Side-chain recognition between a minibinder and a nitrogenase-associated protein

The target was a nitrogenase-associated protein from Pseudomonadota, or possibly one domain of it. Its site was formed from helices and loops that mixed charged, polar and hydrophobic side chains.

Target sequence: MTRLWFYEKPGCVGNREQLALLQRLGYQPEVRNLLSQPWTVETLRPFFGSKPVSEWFNSTAPAVRNGAIEIARLEPDQALRLMLAEPLLIRRPLLQYGSFRQSGFESGPVLIALGIPTDLLTDLNSCPVEADRAACAVIDL

Starting binder sequence: NREERRRRMAELEEILLEMAGIAEKLFLRLEELRELGARGRAEAEQVLKAADELEKAQNEAFAELHAAQREEAAEEARERQQ

Here is the predicted structure of the unmutated complex.
Amino acid sequence: MTRLWFYEKPGCVGNREQLALLQRLGYQPEVRNLLSQPWTVETLRPFFGSKPVSEWFNSTAPAVRNGAIEIARLEPDQALRLMLAEPLLIRRPLLQYGSFRQSGFESGPVLIALGIPTDLLTDLNSCPVEADRAACAVIDL
Amino acid sequence: NREERRRRMAELEEILLEMAGIAEKLFLRLEELRELGARGRAEAEQVLKAADELEKAQNEAFAELHAAQREEAAEEARERQQ
């Protein structure tokens, strides 16, 4: 059986909602604490795939919000080493399904392999009922 | 000093545990409001606002905790070099 791994920030309401969606679809993800994993450059790098470095970061992390980290100047290895030192910087969740890995709860290798349509991801961010988008926009974090 | 740093680390861990409990309550309320659709929209907006503020507080606490952990590790490493 191919396992689905979900690396979360404990206490993150957004990650909890994403996990709940997966469970409603019949998946039982193995949940792990992203912040305490013993990441290495080698184990972390595959989650980002071909994305530019600017898309690897959690925009709500204090160092990103206040500009202390100049993301545009970072080479990939520099970004990864910052993330090893401060996993809060990593864009969440990290997903792994067999050989597929991705960062962020969006269309990507894992959610595609699971057959989760893009329309369903839009519903999570705005509402389960897409036809009533105005009524659901306030649920979008 | 090291003793104060370790005390603050323990305090932050307890604060983060309490915030995780609040997050669970907000999540459960959001699940209930999702089933109400338009009728739950105004309250869902307030719950999402509270979740956003909680996320900011959690990130500040995690960042402070992780910075303290790095300082503790660096100090232990320096002591081994002596």

The 82-residue binder met this site with two helices. All structures and outcomes described here were computed by structure prediction, and binding was never measured. Each trial was compared with the reference, the best design up to that point, beginning with the starting sequence. All mutations were in the binder.

1. With p.Leu48Arg, in helix 2, predicted affinity rose sharply. Leucine had rested against target Val138 and Ile139, whereas arginine touched Cys136 and formed a salt bridge with Glu17. Binder Arg34 gave up its own bridge to that glutamate and settled against target Arg24. A long, positive side chain probably suited position 48 because it could reach the carboxylate. This variant became the reference.

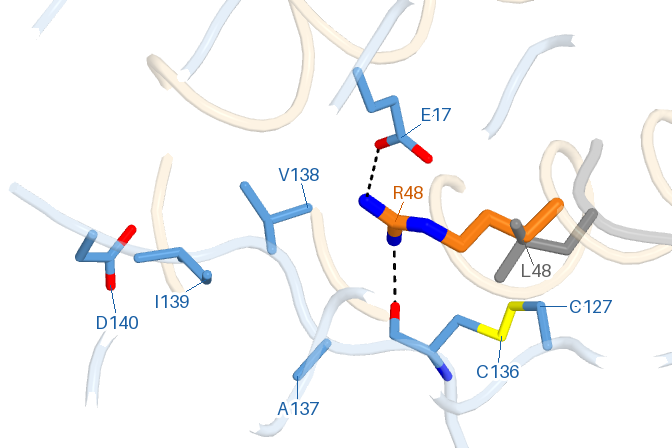
The p.Leu48Arg site, with the old side chain in gray, the new one in orange and target residues, including Glu17, Cys136 and Val138, in blue. Each close-up shows one of several predicted models, with close polar atoms joined by dashes; the text goes by what most predictions agree on, which may be fewer bonds.

2. The helix 1 mutation p.Arg34Met caused a large fall in predicted affinity. Arginine had lain against target Arg24, and with methionine the binder could not be placed reliably. Removing a close pair of positive charges might have been expected to help, so the contacts did not explain the loss. The reference was unchanged.

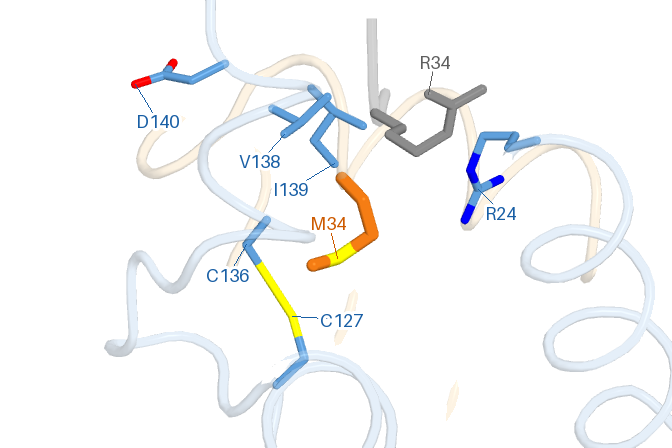
The p.Arg34Met site with target Arg24, Cys127 and Val138.

3. Predicted affinity fell with p.Glu55Asn, in helix 2. Salt bridges to target Lys9 and Arg92 gave way to hydrogen bonds with Lys9 and Thr60 and a contact with Leu141. Binder Gln58 gained a hydrogen bond to target Lys9, while binder Lys56 approached the like-charged target Arg65. In this background the new bonds apparently did not offset the poorer charge pairing, and Glu55 stayed.

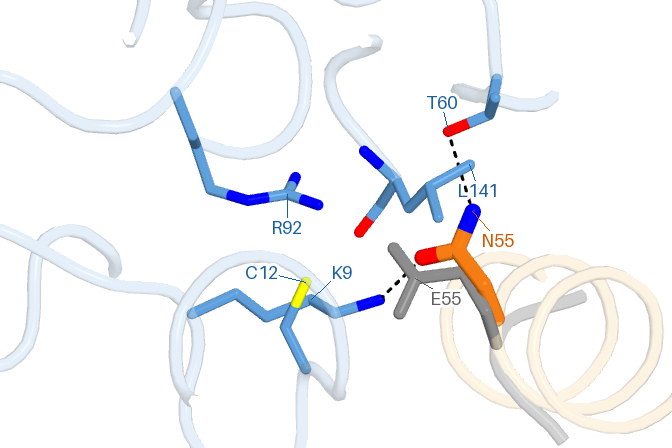
The p.Glu55Asn site with target Lys9, Thr60 and Arg92.

4. Together, p.Phe27Met and p.Arg48Leu made predicted affinity fall steeply. In the reference, the Phe27 ring on helix 1 covered target Arg16, Glu17 and Ala20, and binder Arg48 paired with the same glutamate. The variant had no dependable binding mode and was dropped. Undoing trial 1 could have been enough, leaving the effect of Met27 uncertain.

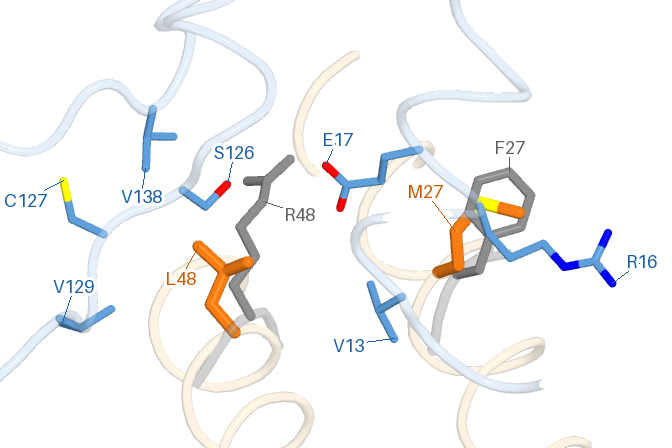
Mutations p.Arg48Leu and p.Phe27Met with target Val13, Arg16 and Glu17.

5. The pair p.Leu30Tyr and p.Phe62Ile, one on each helix, brought a large fall in predicted affinity. Leu30 had only grazed target Val13 and Glu17, while Phe62 had nestled against target Lys9, Leu35 and Leu88. Isoleucine may have covered that patch poorly, or tyrosine may have been too bulky, but the modelled complex was too uncertain to tell. Neither was kept.

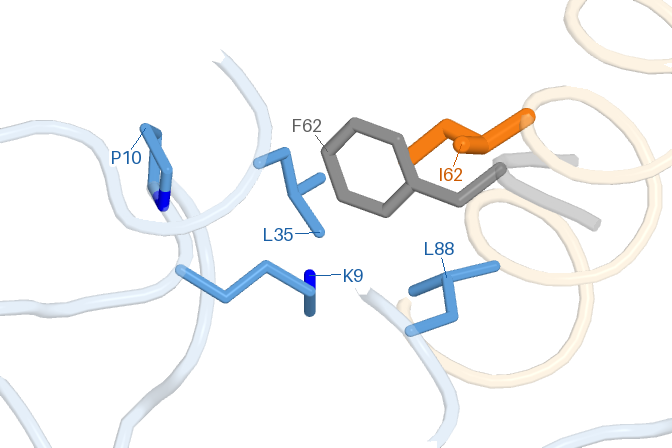
The p.Phe62Ile site with target Lys9, Leu35 and Leu88.

6. When p.Arg34Met, p.Asp52Val and p.Glu60Ile were combined, predicted affinity fell far below the reference. On helix 2, Asp52 had lacked a regular partner, but Glu60 had touched target Pro62 and paired with Arg65, a salt bridge isoleucine cannot make. No reliable complex emerged, and the set was discarded. Met34, already damaging alone, could have accounted for this.

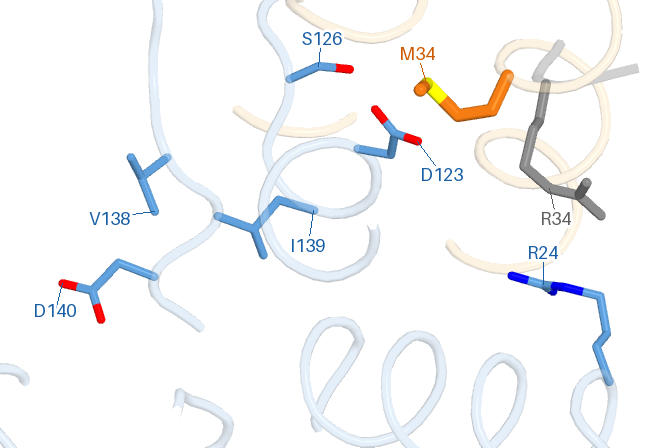
The p.Arg34Met site with target Arg24, Asp123 and Ser126.

7. Predicted affinity rose with p.Glu60Asp and p.Arg70Phe, both in helix 2. The shorter Asp60 left target Pro62 but kept the salt bridge to Arg65. Phe70 found no lasting partner, where arginine had bonded to target Glu86 and the Ala85 backbone. The binder shifted, bringing its Glu55 and Asn59 against target Thr60 and drawing its Phe62 away from target Leu88. The new seating may have outweighed the lost contacts, although neither mutation was isolated. Both entered the reference.

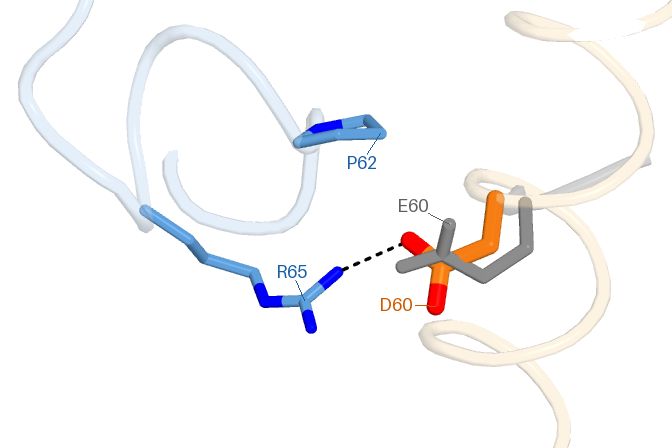
The p.Glu60Asp site with target Pro62 and Arg65.

8. Three helix 1 mutations, p.Leu26Tyr, p.Phe27Met and p.Leu30Ser, produced a steep fall in predicted affinity. Leu26 had brushed target Val13, Leu30 had leaned on target Glu17, and Phe27 had spanned target Arg16, Glu17 and Ala20. Redistributing bulk along this face probably spoiled its fit to the target helix, but the variant could not be positioned with confidence. The reference stood.

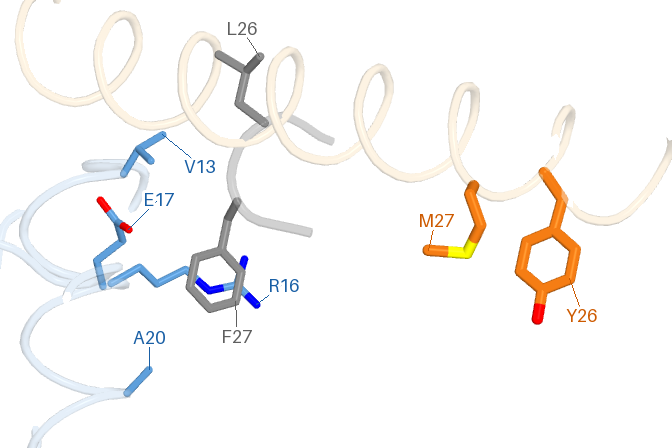
Mutations p.Phe27Met and p.Leu26Tyr, overlaid on the reference pose, with target Val13, Arg16, Glu17 and Ala20.

9. After p.Ala51Met, in helix 2, predicted affinity fell sharply. Both side chains contacted target Val13, but with methionine the binder moved. Its Arg34 left target Arg24, although contacts were gained with target Thr60 and Leu88. The small alanine presumably allowed a close approach that methionine obstructed, and it was retained.

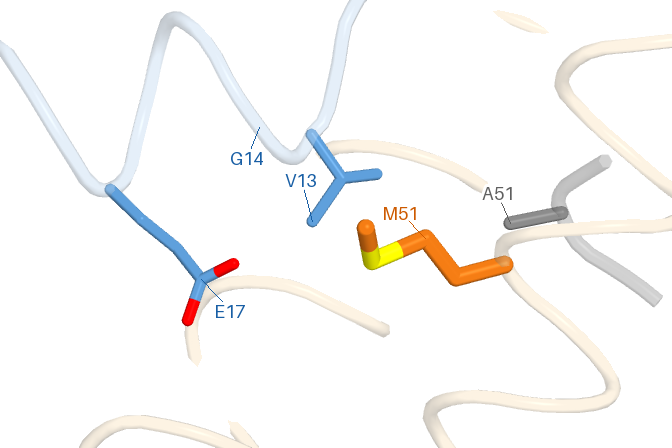
The p.Ala51Met site with target Val13, Gly14 and Glu17.

10. The helix 2 pair p.Glu45Arg and p.Asp60Glu led to a fall in predicted affinity. Neither residue at position 45 engaged the target consistently. Glu60 returned to target Pro62 without the salt bridge to Arg65, and binder Lys56 also lost touch with that arginine. This suggested, without proving, that the longer acid fitted less well. The pair was not adopted.

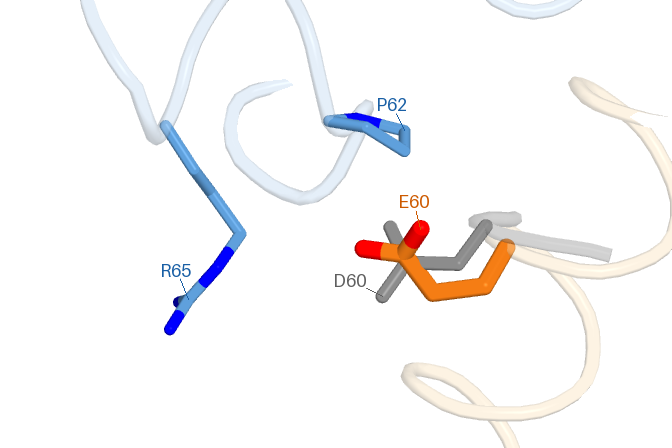
The p.Asp60Glu site with target Pro62 and Arg65.

11. With p.Arg34Gln, p.Glu55Tyr and p.Gln58His, predicted affinity fell a long way. The original side chains had supplied, respectively, a contact with target Arg24, salt bridges to Lys9 and Arg92, and a hydrogen bond to the Gly11 backbone. Rings may have fitted this polar region badly, but there was no trustworthy structure from which to divide the blame. All three were set aside.

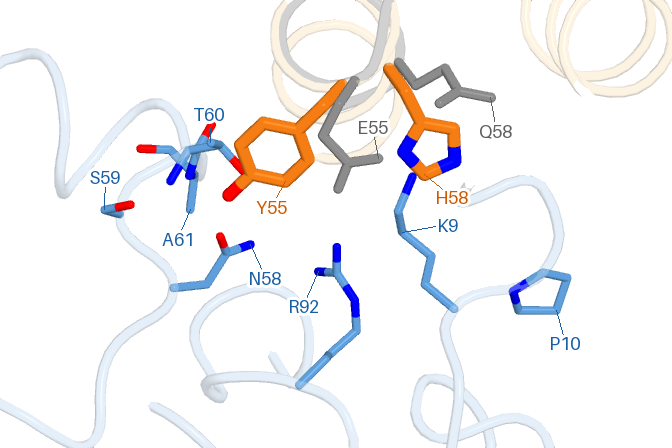
Mutations p.Glu55Tyr and p.Gln58His, overlaid on the reference pose, with target Lys9, Thr60 and Arg92.

12. Introducing p.Arg34Lys and p.Asp60Thr gave a large fall in predicted affinity. In a shifted complex, Lys34 paired with target Glu17 instead of lying against Arg24. The neutral Thr60 lost the bridge to target Arg65 and only skimmed Pro62. Conserving the charge at position 34 was thus insufficient in this combination, even with a new salt bridge, and the reference held.

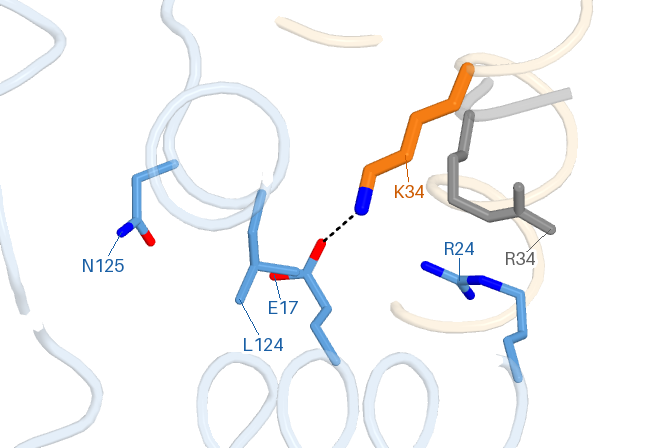
The p.Arg34Lys site with target Glu17 and Arg24.

13. Two reversions, p.Arg48Leu and p.Asp60Glu, made predicted affinity fall sharply. The binder moved, Leu48 had no persistent partner, and Glu60 lay against target Pro62. The salt bridges to target Glu17 and Arg65 were both gone, a plausible cause given trials 1 and 10. Arg48 and Asp60 remained in the reference.

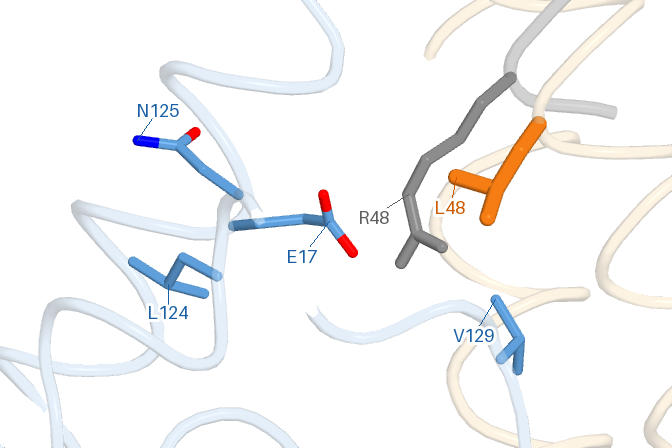
The p.Arg48Leu site with target Glu17, Leu124 and Val129.

14. Predicted affinity rose with the combination of p.Glu45Arg, p.Glu55Asn and p.Phe70Arg. Arg45 lightly touched target Cys127, and Asn55 replaced two salt bridges with hydrogen bonds to target Lys9, Thr60 and Arg92. Arg70 recovered its bonds to target Ala85 and Glu86, and binder His66 also hydrogen-bonded to that glutamate. Unlike in trial 3, Asn55 reached target Arg92, so its value may have depended on context, though the restored Arg70 could also have supplied the gain. This variant became the reference.

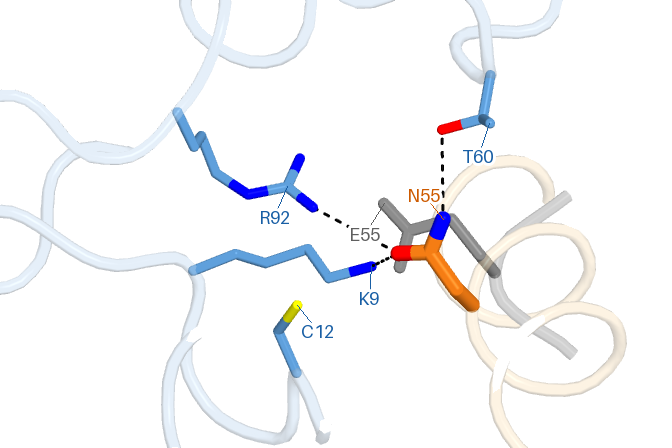
The p.Glu55Asn site with target Lys9, Cys12, Thr60 and Arg92.

15. The set p.Glu18Ile, p.Arg45Glu and p.Asn55Glu brought a fall in predicted affinity. Position 18, in helix 1, made no stable target contact either way, and Glu45 lost the light touch on target Cys127. Glu55 regained its bridges to target Lys9 and Arg92, but binder Gln58 no longer rested against that lysine. Since Arg70 was still present, positions 45 and 55 may have contributed to the previous gain, although an effect of Ile18 could not be excluded. The reference was kept.

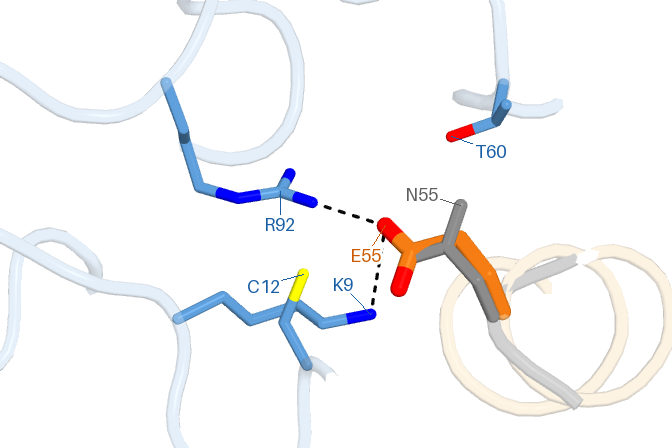
The p.Asn55Glu site with target Lys9, Thr60 and Arg92.

16. Predicted affinity fell steeply with p.Arg34Gln and p.Arg41Gln. Gln34 left target Arg24 and scarcely reached Glu17. On helix 2, Arg41 had lain against target Arg133 and Ala137, whereas glutamine just grazed Arg133. Farther along, binder His66 and Arg70 lost their bonds to target Glu86. The long arginines may have helped seat the whole binder, and both were retained.

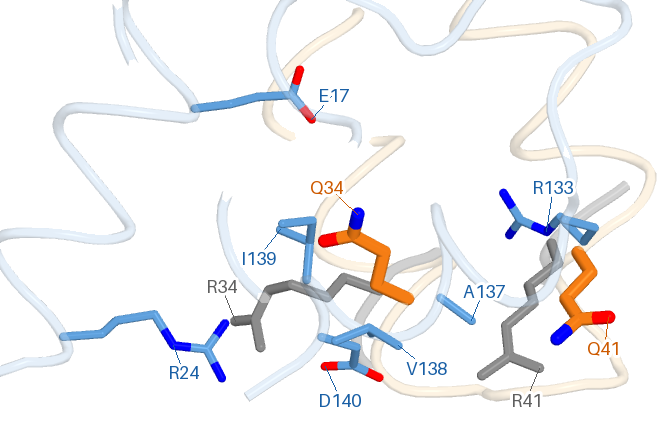
Mutations p.Arg34Gln and p.Arg41Gln with target Glu17, Arg24, Arg133 and Ala137.

17. Combining p.Glu24Lys, p.Leu30Phe and p.Arg45Pro caused a large fall in predicted affinity. Charge reversal at position 24, in helix 1, removed a salt bridge to target Arg16. Phe30 touched target Val13 as well as Glu17, while Pro45 lost contact with target Cys127. The missing bridge, the larger ring or proline's tendency to disrupt a helix could each have contributed. None was carried forward.

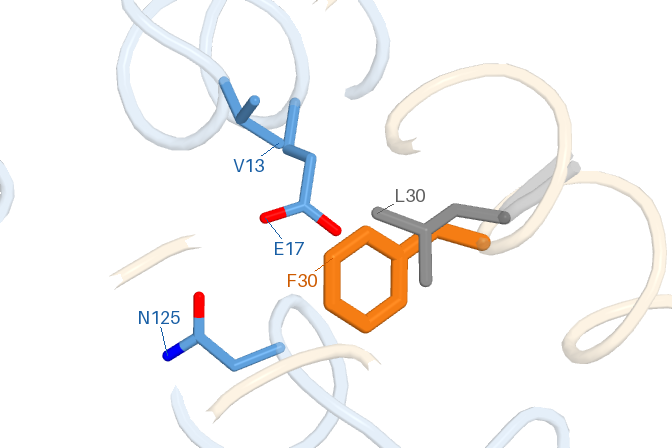
The p.Leu30Phe site with target Val13, Glu17 and Asn125.

18. With p.Phe27Glu, p.Glu31Gln and p.Arg34Trp, all in helix 1, predicted affinity fell greatly. An acid replaced the ring beside target Glu17, and both binder residues that had met target Arg24 were altered, including its salt-bridge partner Glu31. Repulsion and lost packing were plausible causes, but the binder's placement was unresolved. The reference was unchanged.

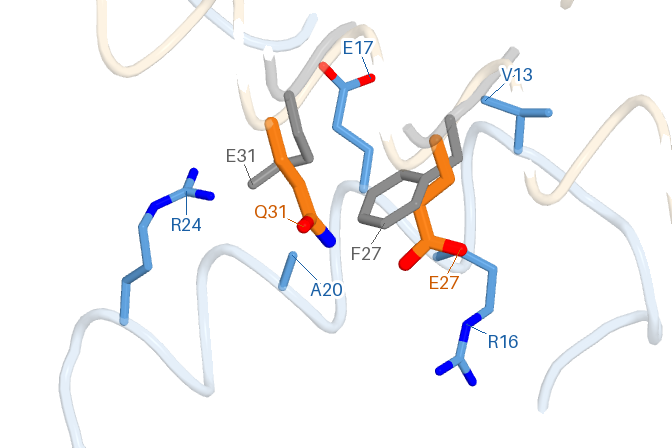
Mutations p.Phe27Glu and p.Glu31Gln with target Arg16, Glu17, Ala20 and Arg24.

The best design overall came from trial 14 and differed from the start by p.Glu45Arg, p.Leu48Arg, p.Glu55Asn and p.Glu60Asp. Its predicted affinity was far higher than that of the starting binder, and its interface was modelled with confidence.

Final binder sequence: NREERRRRMAELEEILLEMAGIAEKLFLRLEELRELGARGRAEARQVRKAADELNKAQNDAFAELHAAQREEAAEEARERQQ

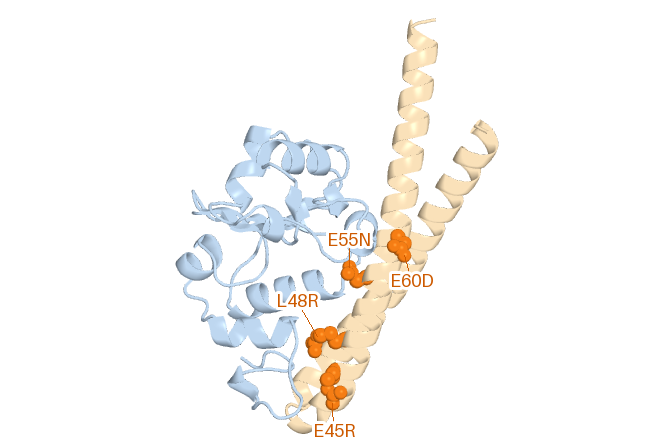
The whole final complex, with the target in pale blue, the binder in pale orange and side chains that differ from the start as orange spheres.

The predictions favored a binder that matched the target's charges locally. The clearest case was arginine at position 48, opposite target Glu17. Acids at positions 24, 31 and 60 met target Arg16, Arg24 and Arg65, with aspartate apparently preferred at 60. Single mutations also supported a small alanine at 51, against target Val13, and arginine at 34, despite its like-charged neighbor.

Evidence from combined mutations was less direct. It favored phenylalanines at 27 and 62 for packing, arginine at 41, and amides at 55 and 58, which joined binder Asn59 in hydrogen bonds around target Lys9 and Thr60. Asn55 was favored only alongside other changes, and binder Arg70, which paired with target Glu86, was dispensable in one improved design. The predictions argued against bulk at 51, leucine at 48 and replacing Arg34, and more tentatively against losing either aromatic ring, reversing the charge at 24 or placing proline within helix 2.